# Redesigning an antibody Fv against a phage tail assembly protein

The target is a phage tail assembly protein from Helicobacter pullorum, possibly a single domain of it. Proteins of this class help to build the tails of bacterial viruses. The binder is an antibody Fv, made of a VH and a VL chain. Every structure here is a computed model, and every binding effect is likewise a prediction, not a measurement.

Target sequence: MKKEFNINGKKITMRVPLVRDLKAVGNISNAIDQEIVLIANLTGLHKDEIEELEIKDYTPLQKELKGFLE

Starting binder: VH: QVQLLESGAELARPGASVKLSCKASGYTFTSYSIQWVRQRPGQGLEWIGAIFIKFGYARYSQKFKGKATLTADTSSSTASMQLSSLASEDSAVYYCARSKLQMDYWGQGTSVTVSS VL: DIQMTQSPSSLSASLGGKVTITCKANQDVLGSVAWYQHKPGKGPRLLIYYASNLHSGISSRFSGSGSGRDYSFSISNLEPEDAATYYCLQQLILSSTFGGGTKLEIK

The two are predicted to dock like this:
Amino acid sequence: MKKEFNINGKKITMRVPLVRDLKAVGNISNAIDQEIVLIANLTGLHKDEIEELEIKDYTPLQKELKGFLE
Amino acid sequence: QVQLLESGAELARPGASVKLSCKASGYTFTSYSIQWVRQRPGQGLEWIGAIFIKFGYARYSQKFKGKATLTADTSSSTASMQLSSLASEDSAVYYCARSKLQMDYWGQGTSVTVSS
Amino acid sequence: DIQMTQSPSSLSASLGGKVTITCKANQDVLGSVAWYQHKPGKGPRLLIYYASNLHSGISSRFSGSGSGRDYSFSISNLEPEDAATYYCLQQLILSSTFGGGTKLEIK
Repeated sequence: MKKEFNINGKKITMRVPLVRDLKAVGNISNAIDQEIVLIANLTGLHKDEIEELEIKDYTPLQKELKGFLE
Repeated sequence: QVQLLESGAELARPGASVKLSCKASGYTFTSYSIQWVRQRPGQGLEWIGAIFIKFGYARYSQKFKGKATLTADTSSSTASMQLSSLASEDSAVYYCARSKLQMDYWGQGTSVTVSS
Repeated sequence: DIQMTQSPSSLSASLGGKVTITCKANQDVLGSVAWYQHKPGKGPRLLIYYASNLHSGISSRFSGSGSGRDYSFSISNLEPEDAATYYCLQQLILSSTFGGGTKLEIK
């Protein structure tokens, strides 16, 4: 199941992660960079777009992804 | 009723390995991660790593890479941690906890004592 | 790995009083901080998650706040059962780090 978000009037869709998505970020040593790249891959956004989000917009993406994994 | 039952106390020699288990009941095992935490005598809590059960995918803190190996068996609802190359500083109480967003239920802890 | 510097390492307070414990991360942890209570012989207990949200069944005497790298946790109207060691925890998606802990004594 995928999840939609409304960020600054844009709809952002996050797909359910696959094992390959987790493996693709496995060699990233910085934990925050790793999570940003994973979110970028699952939403189709560039990592720079994720890095520029306000915390109020980032936290829902983080929470949903963590919920998919758990 | 959610329950995480950890395996019994371990006594090991330096250089040996031990395998600790954490048997889950009262919830859907694959819908939560299992996280592992230790506390050495007189020290605080240390996060070891997590296994995301539905993905069979484990993550480790840098300190525990190569020391700990996390696995899970969905048929028995059991998560396991193998600790290798044991040294005296690995003597601790080891906890498992289930997590969905947060670690909300914890096992009772397993004592590991490494002595020569 | 992210480091969490928790202060103080111990403190003593009177019944009915208030205490505040702090954690500072070595980088922005994006509000992903939880607070746990740990008593001897028991597993840790979740109190606060995502910096300020009270976990279900936890007394409103416990509170949390903070953003970026700086986080605070408070207990008001102290009771004898509040004697414990308290930990902050950063909880990013794929990694976590505990603070060093604060041992609270009630005198």

Residues are numbered sequentially along each chain as shown.

The site is mostly helical. It offers nonpolar side chains such as target V19, L22, I32, L65 and L69, alongside charged ones such as target E35, K66 and E70, the last residue of the sequence shown. In the starting model, VH F55 packs among target P17, V19, L22, F68 and L69, while VH S33, K54, S99 and K100 gather around target E70. VL covers target residues 31 to 35 and 62 to 66, and reaches Y58.

Each mutant below is compared with the parent sequence, meaning the best design so far.

## 1. VL I93S

What happens when I93 in CDR-L3 becomes serine? Predicted binding is greatly reduced, and the parent sequence stays as it was. In the parent, the backbone of VL I93 hydrogen-bonds to target E35, and its side chain packs on target E35, Q62, L65 and K66. The mutant has no reliably modelled pose, so its own contacts cannot be read. A likely reason is that serine is too small and polar to replace isoleucine's nonpolar packing.

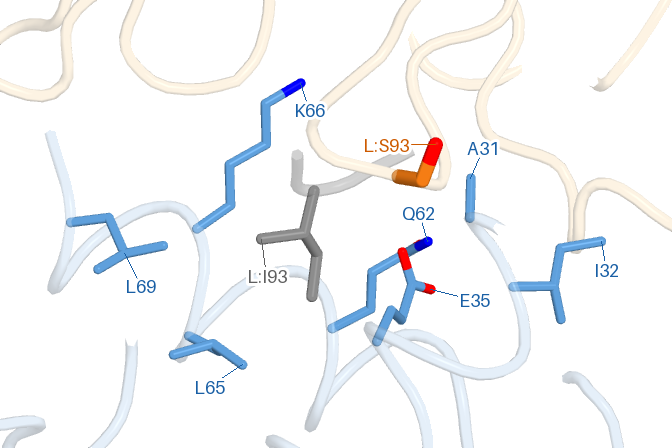
VL I93S laid onto the earlier design's pose, with the old side chain in gray, the new one in orange and target residues, including E35, Q62, L65 and K66, in blue. These views use one predicted model apiece and draw its polar contacts as dashes; a bond that most other predictions lack is treated as absent in the text.

## 2. VL L30Y

Can a larger, aromatic side chain serve at L30 in CDR-L1? Predicted binding is essentially unchanged, so the edit is not carried forward. VL L30 packs on target Y58; Y30 keeps that contact and adds target I32. Meanwhile VL I2, a framework residue, loses its own packing on I32. The gain and the loss may roughly cancel.

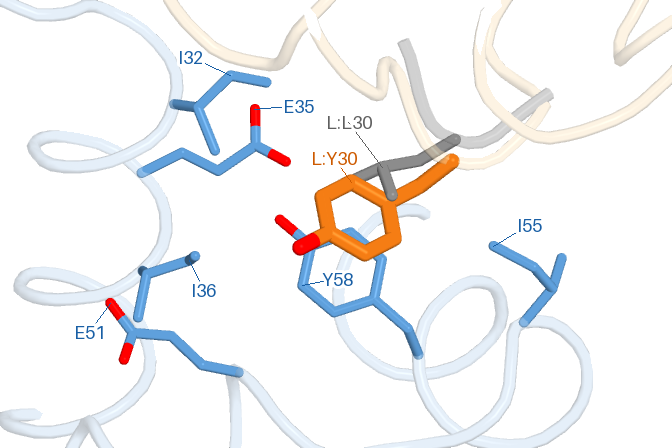
VL L30Y beside target I32, I55 and Y58.

## 3. VL L94D

What if L94 in CDR-L3 becomes an aspartate? By the score, this mutant is far inferior to the parent sequence, which is kept. VL L94 packs on target Q34. With D94 the model offers no trustworthy pose, so no replacement contact can be described. The probable problem is the exchange of a nonpolar side chain for a negatively charged one, which gives up greasy packing.

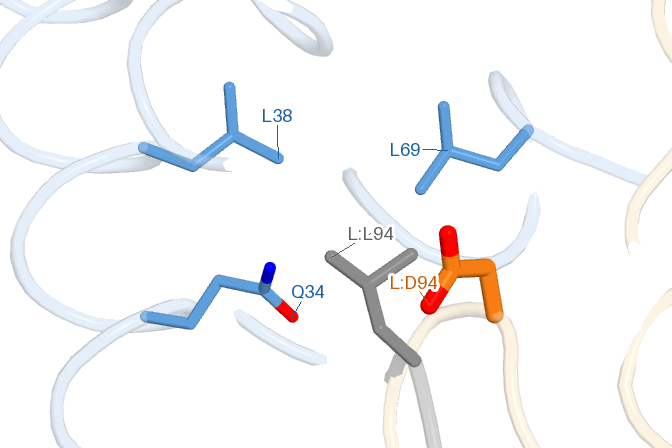
VL L94D beside target Q34, L38 and L69.

## 4. VL D28M and I93Y

Two VL edits arrive together: D28M in CDR-L1 and I93Y in CDR-L3. How does the pair fare? Predicted binding falls greatly, and neither edit is kept. D28 makes only marginal contact with target I32, whereas I93 holds E35 through its backbone and packs on target E35, Q62, L65 and K66. Neither new residue is placed with confidence. Tyrosine's bulk may not fit where isoleucine sat, but the pairing leaves each edit's share unknown.

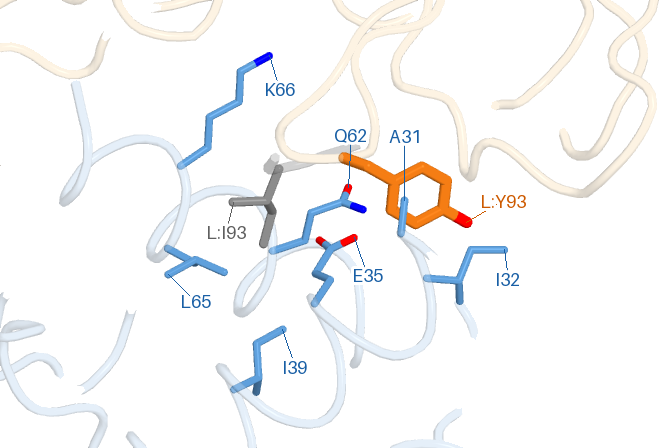
VL I93Y beside target E35, Q62, L65 and K66.

## 5. VL L92M

Does methionine, also nonpolar but more flexible, substitute for L92 in CDR-L3? Predicted binding is reduced, and the parent sequence remains in place. Both VL L92 and M92 pack on the same three target residues, A31, I32 and E35. The listed contacts therefore don't explain the loss. They show only that touching the same residues does not guarantee an equal score.

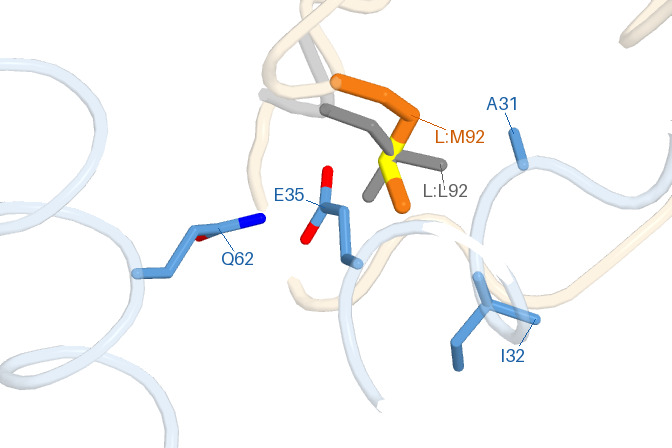
VL L92M beside target A31, I32, E35 and Q62.

## 6. VL I93V

Position 93 again: what does valine, one carbon smaller than isoleucine, do there? Predicted binding is improved, and V93 becomes part of the parent sequence. The backbone hydrogen bond to target E35 survives, as does packing on target E35, Q62, L65 and K66. Elsewhere, VL Y50 gains a hydrogen bond to target Q62. Valine plausibly works because it stays nonpolar and close to isoleucine in size.

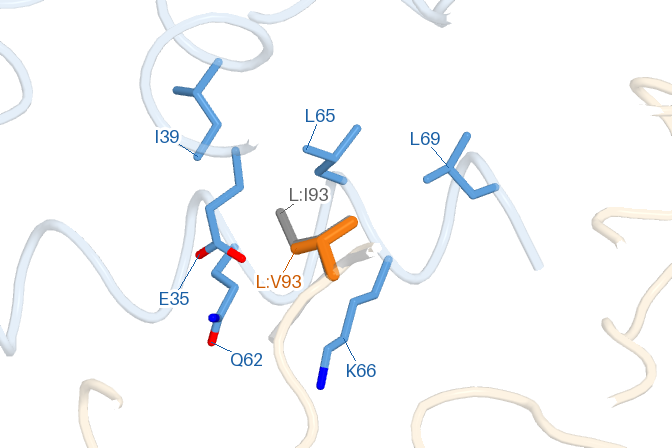
VL I93V beside target E35, Q62, L65 and K66.

## 7. VH K100R

What does exchanging one positive side chain for another do at K100 in CDR-H3? Predicted binding is about the same, so lysine stays in the parent sequence. VH K100 packs on target E70 and its side chain hydrogen-bonds to the E70 backbone. R100 keeps the packing but not that hydrogen bond, while VH F55 gains packing on target F68. Retained positive charge beside the acidic E70 may help explain the tie.

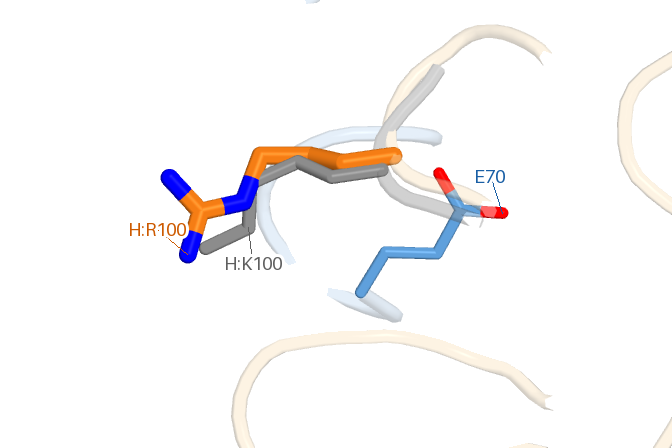
VH K100R beside target E70.

## 8. VH S31R, VH S33N and VL Q27A

Three edits come at once: S31R and S33N in CDR-H1, and Q27A in CDR-L1. Is the combination tolerated? No: predicted binding is greatly reduced, and the parent sequence stands. VH S33 hydrogen-bonds to target E70 and packs on it; N33 instead bonds to the backbone of target L69. VH F52, S99 and K100 also lose contacts with E70. VL A27 drops the hydrogen bond that Q27 made to target N30, while VH position 31 stays at the margin of E70 throughout. Weakened contact with E70 is a reasonable suspect, though the three edits cannot be separated.

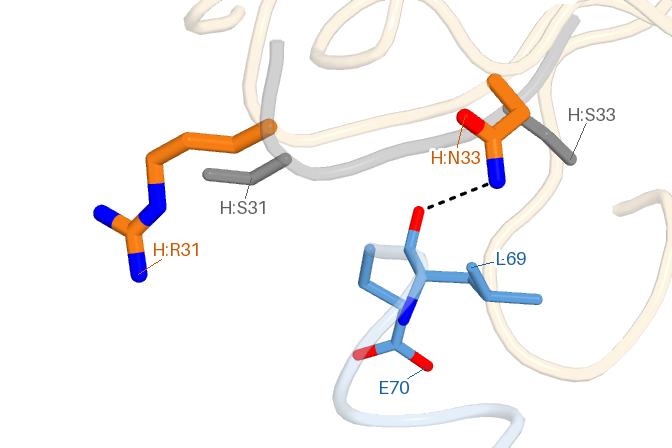
VH S33N and S31R beside target L69 and E70.

## 9. VL L30F, Q91D and V93I

Now three VL edits: L30F in CDR-L1, with Q91D and V93I in CDR-L3. What is their joint effect? The mutant is inferior by the score, and none of them is carried forward. F30 still packs on target I32 and Y58 but loses I55. D91 keeps the backbone hydrogen bond to target K66, and I93 keeps all of V93's contacts. Elsewhere, VL Y50 loses its hydrogen bond to Q62, and VL L92 its packing on A31. These small losses may add up, but no single edit can be blamed.

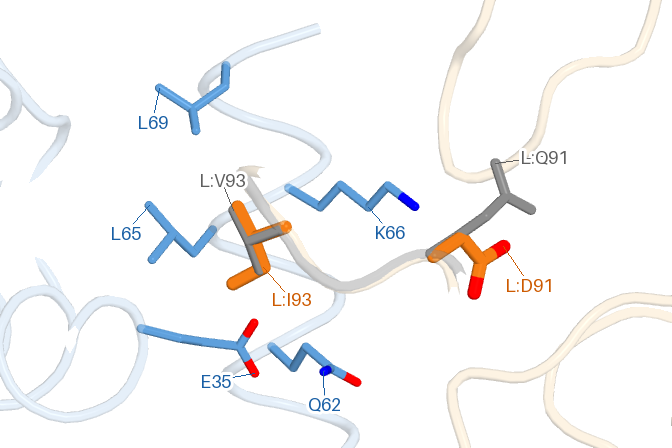
VL V93I and Q91D beside target E35, Q62, L65 and K66.

## 10. VH S33I

How does S33 in CDR-H1 respond to a nonpolar replacement, with nothing else altered? Predicted binding drops severely, and serine is retained. VH I33 still packs on target E70 but cannot make serine's side-chain hydrogen bond. The E70 contacts of VH F52 and the hydrogen bonds of S99 and K100 disappear too. The likely reason is that a bulkier, nonpolar side chain suits this charged neighbor poorly.

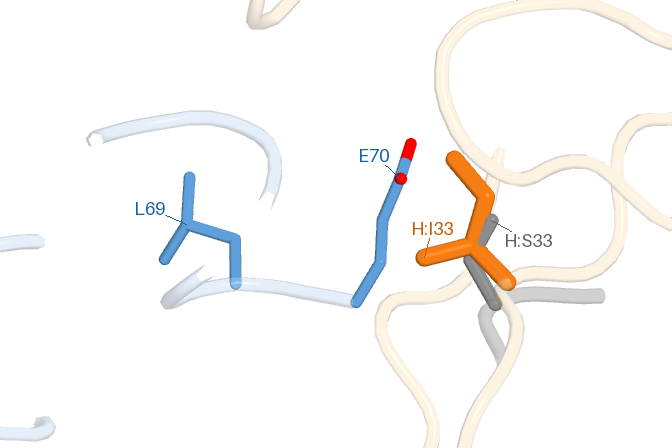
VH S33I beside target L69 and E70.

## 11. VL L30K

Can L30 in CDR-L1 give way to a lysine on its own? Predicted binding is greatly reduced, and leucine stays in the parent sequence. There, VL L30 packs on target I32, I55 and Y58. The model finds no dependable pose for the mutant, so what K30 touches is unknown. Placing a positive charge among largely nonpolar contacts is a plausible cost in this background.

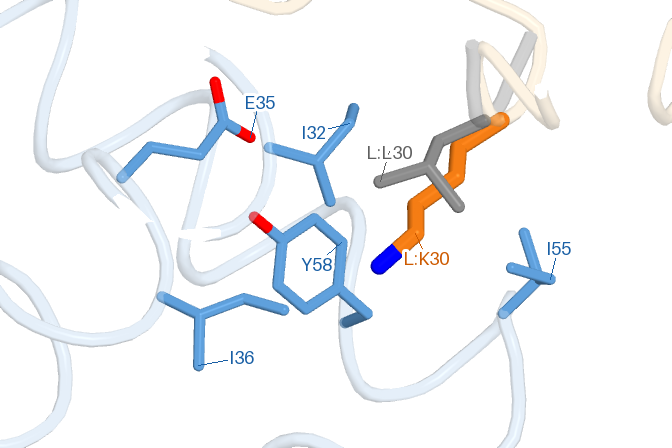
VL L30K laid onto the earlier design's pose, beside target I32, E35, I55 and Y58.

## 12. VH S33D, VH R59S and VL D28T

What follows from combining S33D in CDR-H1, R59S in CDR-H2 and D28T in CDR-L1? Predicted binding is again greatly reduced, and the parent sequence is unchanged. VH D33 puts a negative charge close to the negative target E70, and repulsion there is a likely contributor. VH F52, S99 and K100 lose E70 contacts, and S59 loses R59's hydrogen bond to target Q34. VL T28, like D28, only grazes I32. New packing by VH F55 on F68 and VL Y50 on Q62 does not compensate. The individual contributions remain unresolved.

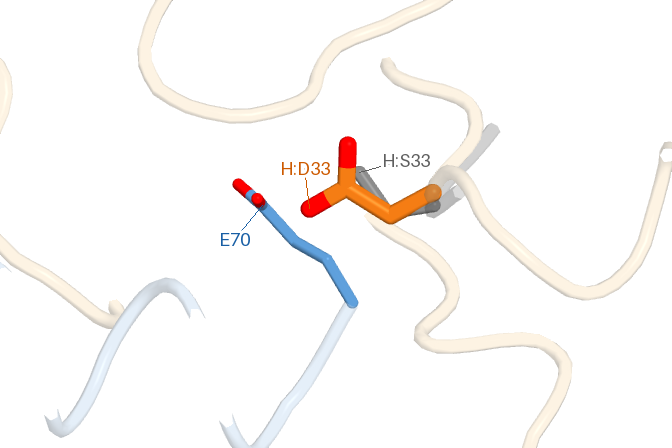
VH S33D beside target E70.

## 13. VH K100R, VL G31N and VL N53D

K100R returns in CDR-H3, now joined by G31N in CDR-L1 and N53D in CDR-L2. Does the company matter? This mutant is superior by the score, and all three edits enter the parent sequence. VH R100 keeps both the packing on target E70 and the side-chain hydrogen bond to its backbone. VL N31 packs on target I55, where G31 had no steady contact; position 53 has none before or after. VH Y57 loses a hydrogen bond to the L22 backbone. The added side chain at position 31 may help, but the trio's gain cannot be assigned to one member.

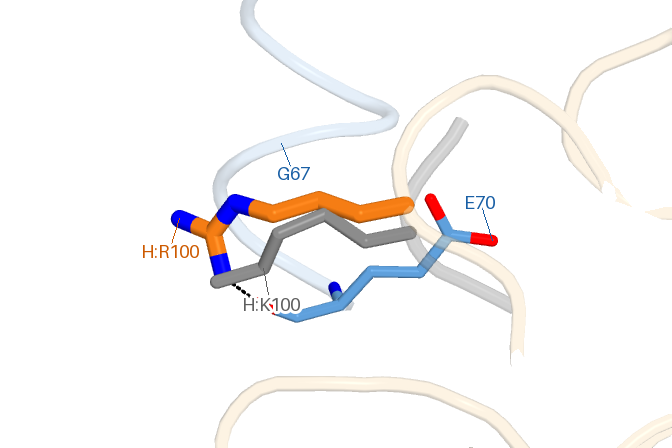
VH K100R beside target G67 and E70.

## 14. VH K54I and VL L92K

What if K54 in CDR-H2 loses its charge while L92 in CDR-L3 gains one? Predicted binding is greatly reduced, and neither edit is adopted. The side chain of VH K54 hydrogen-bonds to the backbones of target F68 and E70, and packs on E70. VL L92 packs on A31, I32 and E35. Neither replacement has a confident position. Isoleucine cannot form lysine's hydrogen bonds, and lysine is a poor match for leucine's packing; either could contribute.

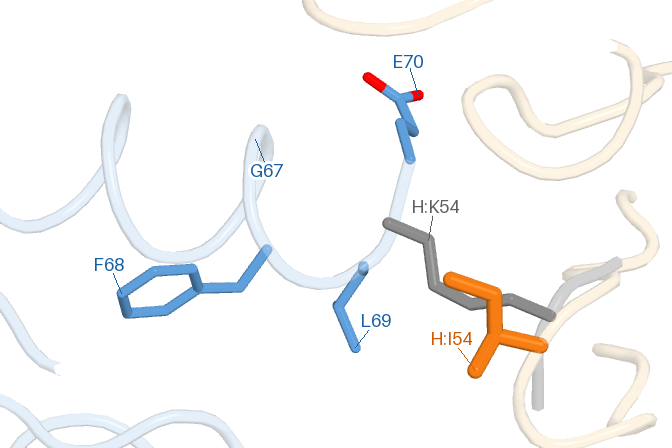
VH K54I laid onto the earlier design's pose, beside target G67, F68, L69 and E70.

## 15. VH K54S, VH R59L and VL L92R

Do K54S and R59L in CDR-H2 work alongside L92R in CDR-L3? Predicted binding is far lower, so the parent sequence carries on. The parent residues supply K54's bonds to the F68 and E70 backbones, R59's bond to target Q34, and L92's packing on A31, I32 and E35. None of the three new side chains is modelled dependably. Serine is much shorter than lysine and arginine is charged where leucine was not, but the result belongs to the set.

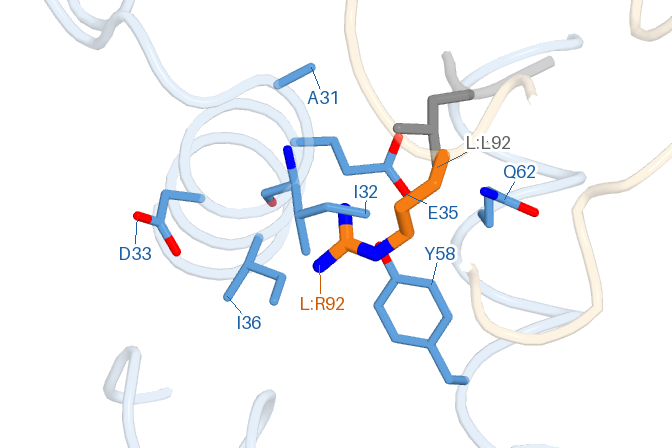
VL L92R laid onto the earlier design's pose, beside target A31, I32, E35 and Q62.

## 16. VL S32N and L92F

Could S32N in CDR-L1 and an aromatic L92F in CDR-L3 work together? Predicted binding is greatly reduced, and both original residues stay. Yet N32 keeps the hydrogen bond to target Q62, and F92 still packs on A31, I32 and E35. The losses lie nearby: VH L101 and VL Q91 each lose a backbone hydrogen bond to target K66, and VL Y50 loses packing on T59. VH Y57 and R59 gain bonds to the backbones of L22 and G26. Phenylalanine's extra bulk may disturb the neighbors, though S32N could share the blame.

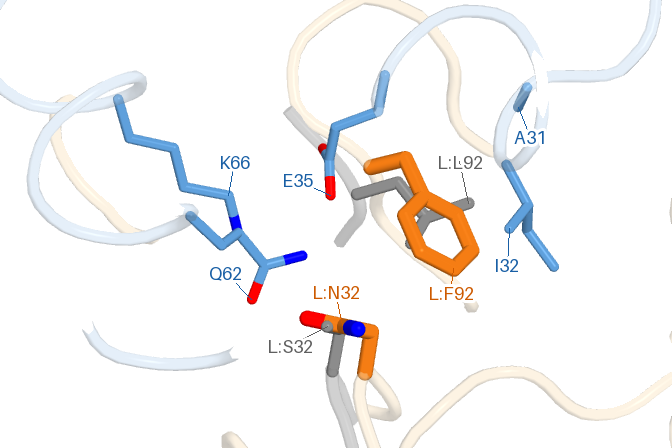
VL L92F and S32N beside target A31, I32, E35, Q62 and K66.

## 17. VH K54I, VL S32E and VL L92K

K54I and L92K reappear, now with S32E in CDR-L1. What does the trio do? Predicted binding is greatly reduced, and the parent sequence holds. It keeps K54's bonds to the F68 and E70 backbones, S32's hydrogen bond to target Q62, and L92's nonpolar packing. All three replacements lack a confident pose. Putting a charged lysine in place of leucine is again a plausible part of the trouble, but S32E's own effect stays hidden.

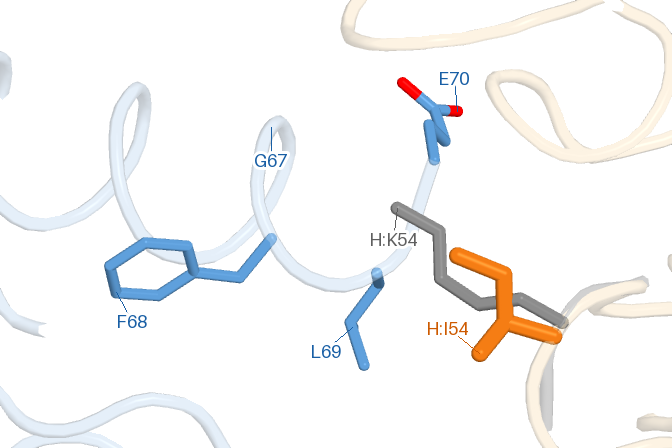
VH K54I laid onto the earlier design's pose, beside target G67, F68, L69 and E70.

## 18. VH R59L and VL L30K

Finally, R59L in CDR-H2 and L30K in CDR-L1 are paired. What becomes of these two residues in the current parent? Predicted binding is improved, and both edits are carried forward. VH L59 gives up R59's hydrogen bond to target Q34 and finds no steady contact. VL K30 still packs on target I55 and Y58, though not I32. VH F55 gains packing on L18, while VL I2 loses I32. Lysine's long carbon chain may preserve enough packing here, but the contacts do not fully explain the gain or why K30 fares differently from before.

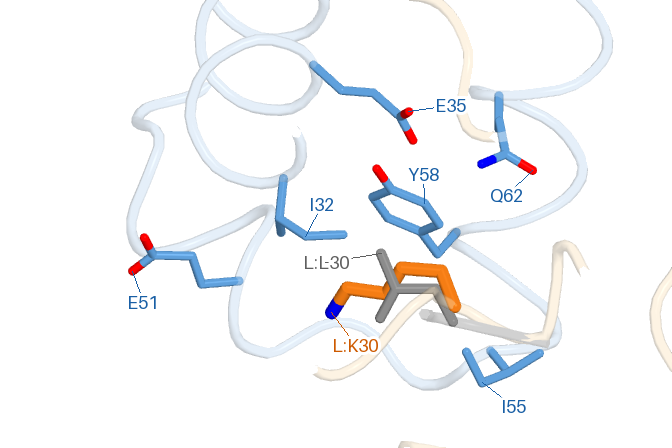
VL L30K beside target I32, E51, I55 and Y58.

## The final design

The last mutant is the best overall, and its predicted binding is far superior to that of the starting design. It carries VH R59L and K100R, with VL L30K, G31N, N53D and I93V. Its interface is modelled with confidence.

Final binder: VH: QVQLLESGAELARPGASVKLSCKASGYTFTSYSIQWVRQRPGQGLEWIGAIFIKFGYALYSQKFKGKATLTADTSSSTASMQLSSLASEDSAVYYCARSRLQMDYWGQGTSVTVSS VL: DIQMTQSPSSLSASLGGKVTITCKANQDVKNSVAWYQHKPGKGPRLLIYYASDLHSGISSRFSGSGSGRDYSFSISNLEPEDAATYYCLQQLVLSSTFGGGTKLEIK

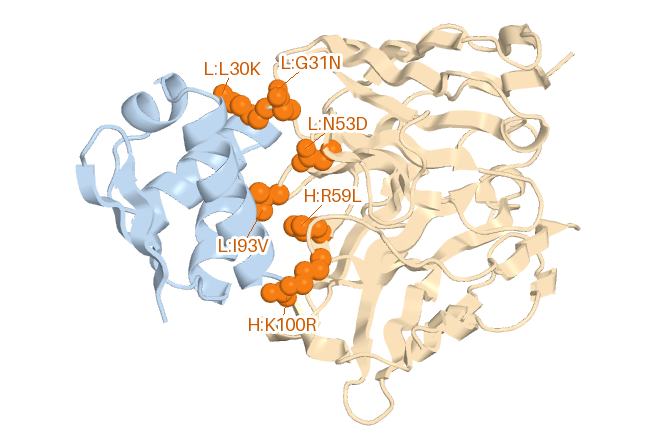
The whole final complex, with the target in pale blue, the binder in pale orange and the side chains that differ from the start as orange spheres.

## What this target wants from a binder

The predictions favor a compact, polar contact with target E70. VH S33 is the clearest case: isoleucine alone is greatly inferior, and asparagine and aspartate fail within groups. Small and hydrogen-bonding is the safest choice, and a negative charge is best avoided. At VH 100, a positive side chain is favored: lysine and arginine score alike when exchanged alone, and arginine also belongs to a successful trio.

On the VL side, the predictions favor a mid-sized nonpolar residue at 93. Valine beats isoleucine in the direct comparison, serine alone does badly, and tyrosine fails in a pair. Leucine is the best residue tried at 92: methionine alone is worse, while lysine, arginine and phenylalanine appear only in losing combinations. Leucine at 94 is also worth keeping, since aspartate there is heavily penalized.

Some positions call for more caution. Keeping VH K54 is sensible, because its side chain reaches the backbones of target F68 and E70, but it was only ever changed alongside VL L92. Likewise, VL S32 bonds to target Q62, yet its replacements were never tested alone. VH R59 seems dispensable in the final background, despite its bond to Q34.

VL 30 teaches the value of context. Tyrosine is neutral there, and lysine is harmful alone in one parent but part of an improvement in a later one, alongside R59L. Packing on target I55 and Y58 persists in the final model, so a side chain long enough to reach them is a reasonable choice. Asparagine at VL 31 adds contact with I55, although its separate benefit is unproven.

Overall, the predictions favor matching nonpolar surface with well-sized nonpolar side chains, and target E70 with small polar or positive ones. They also warn that preserved contacts alone do not ensure preserved predicted binding.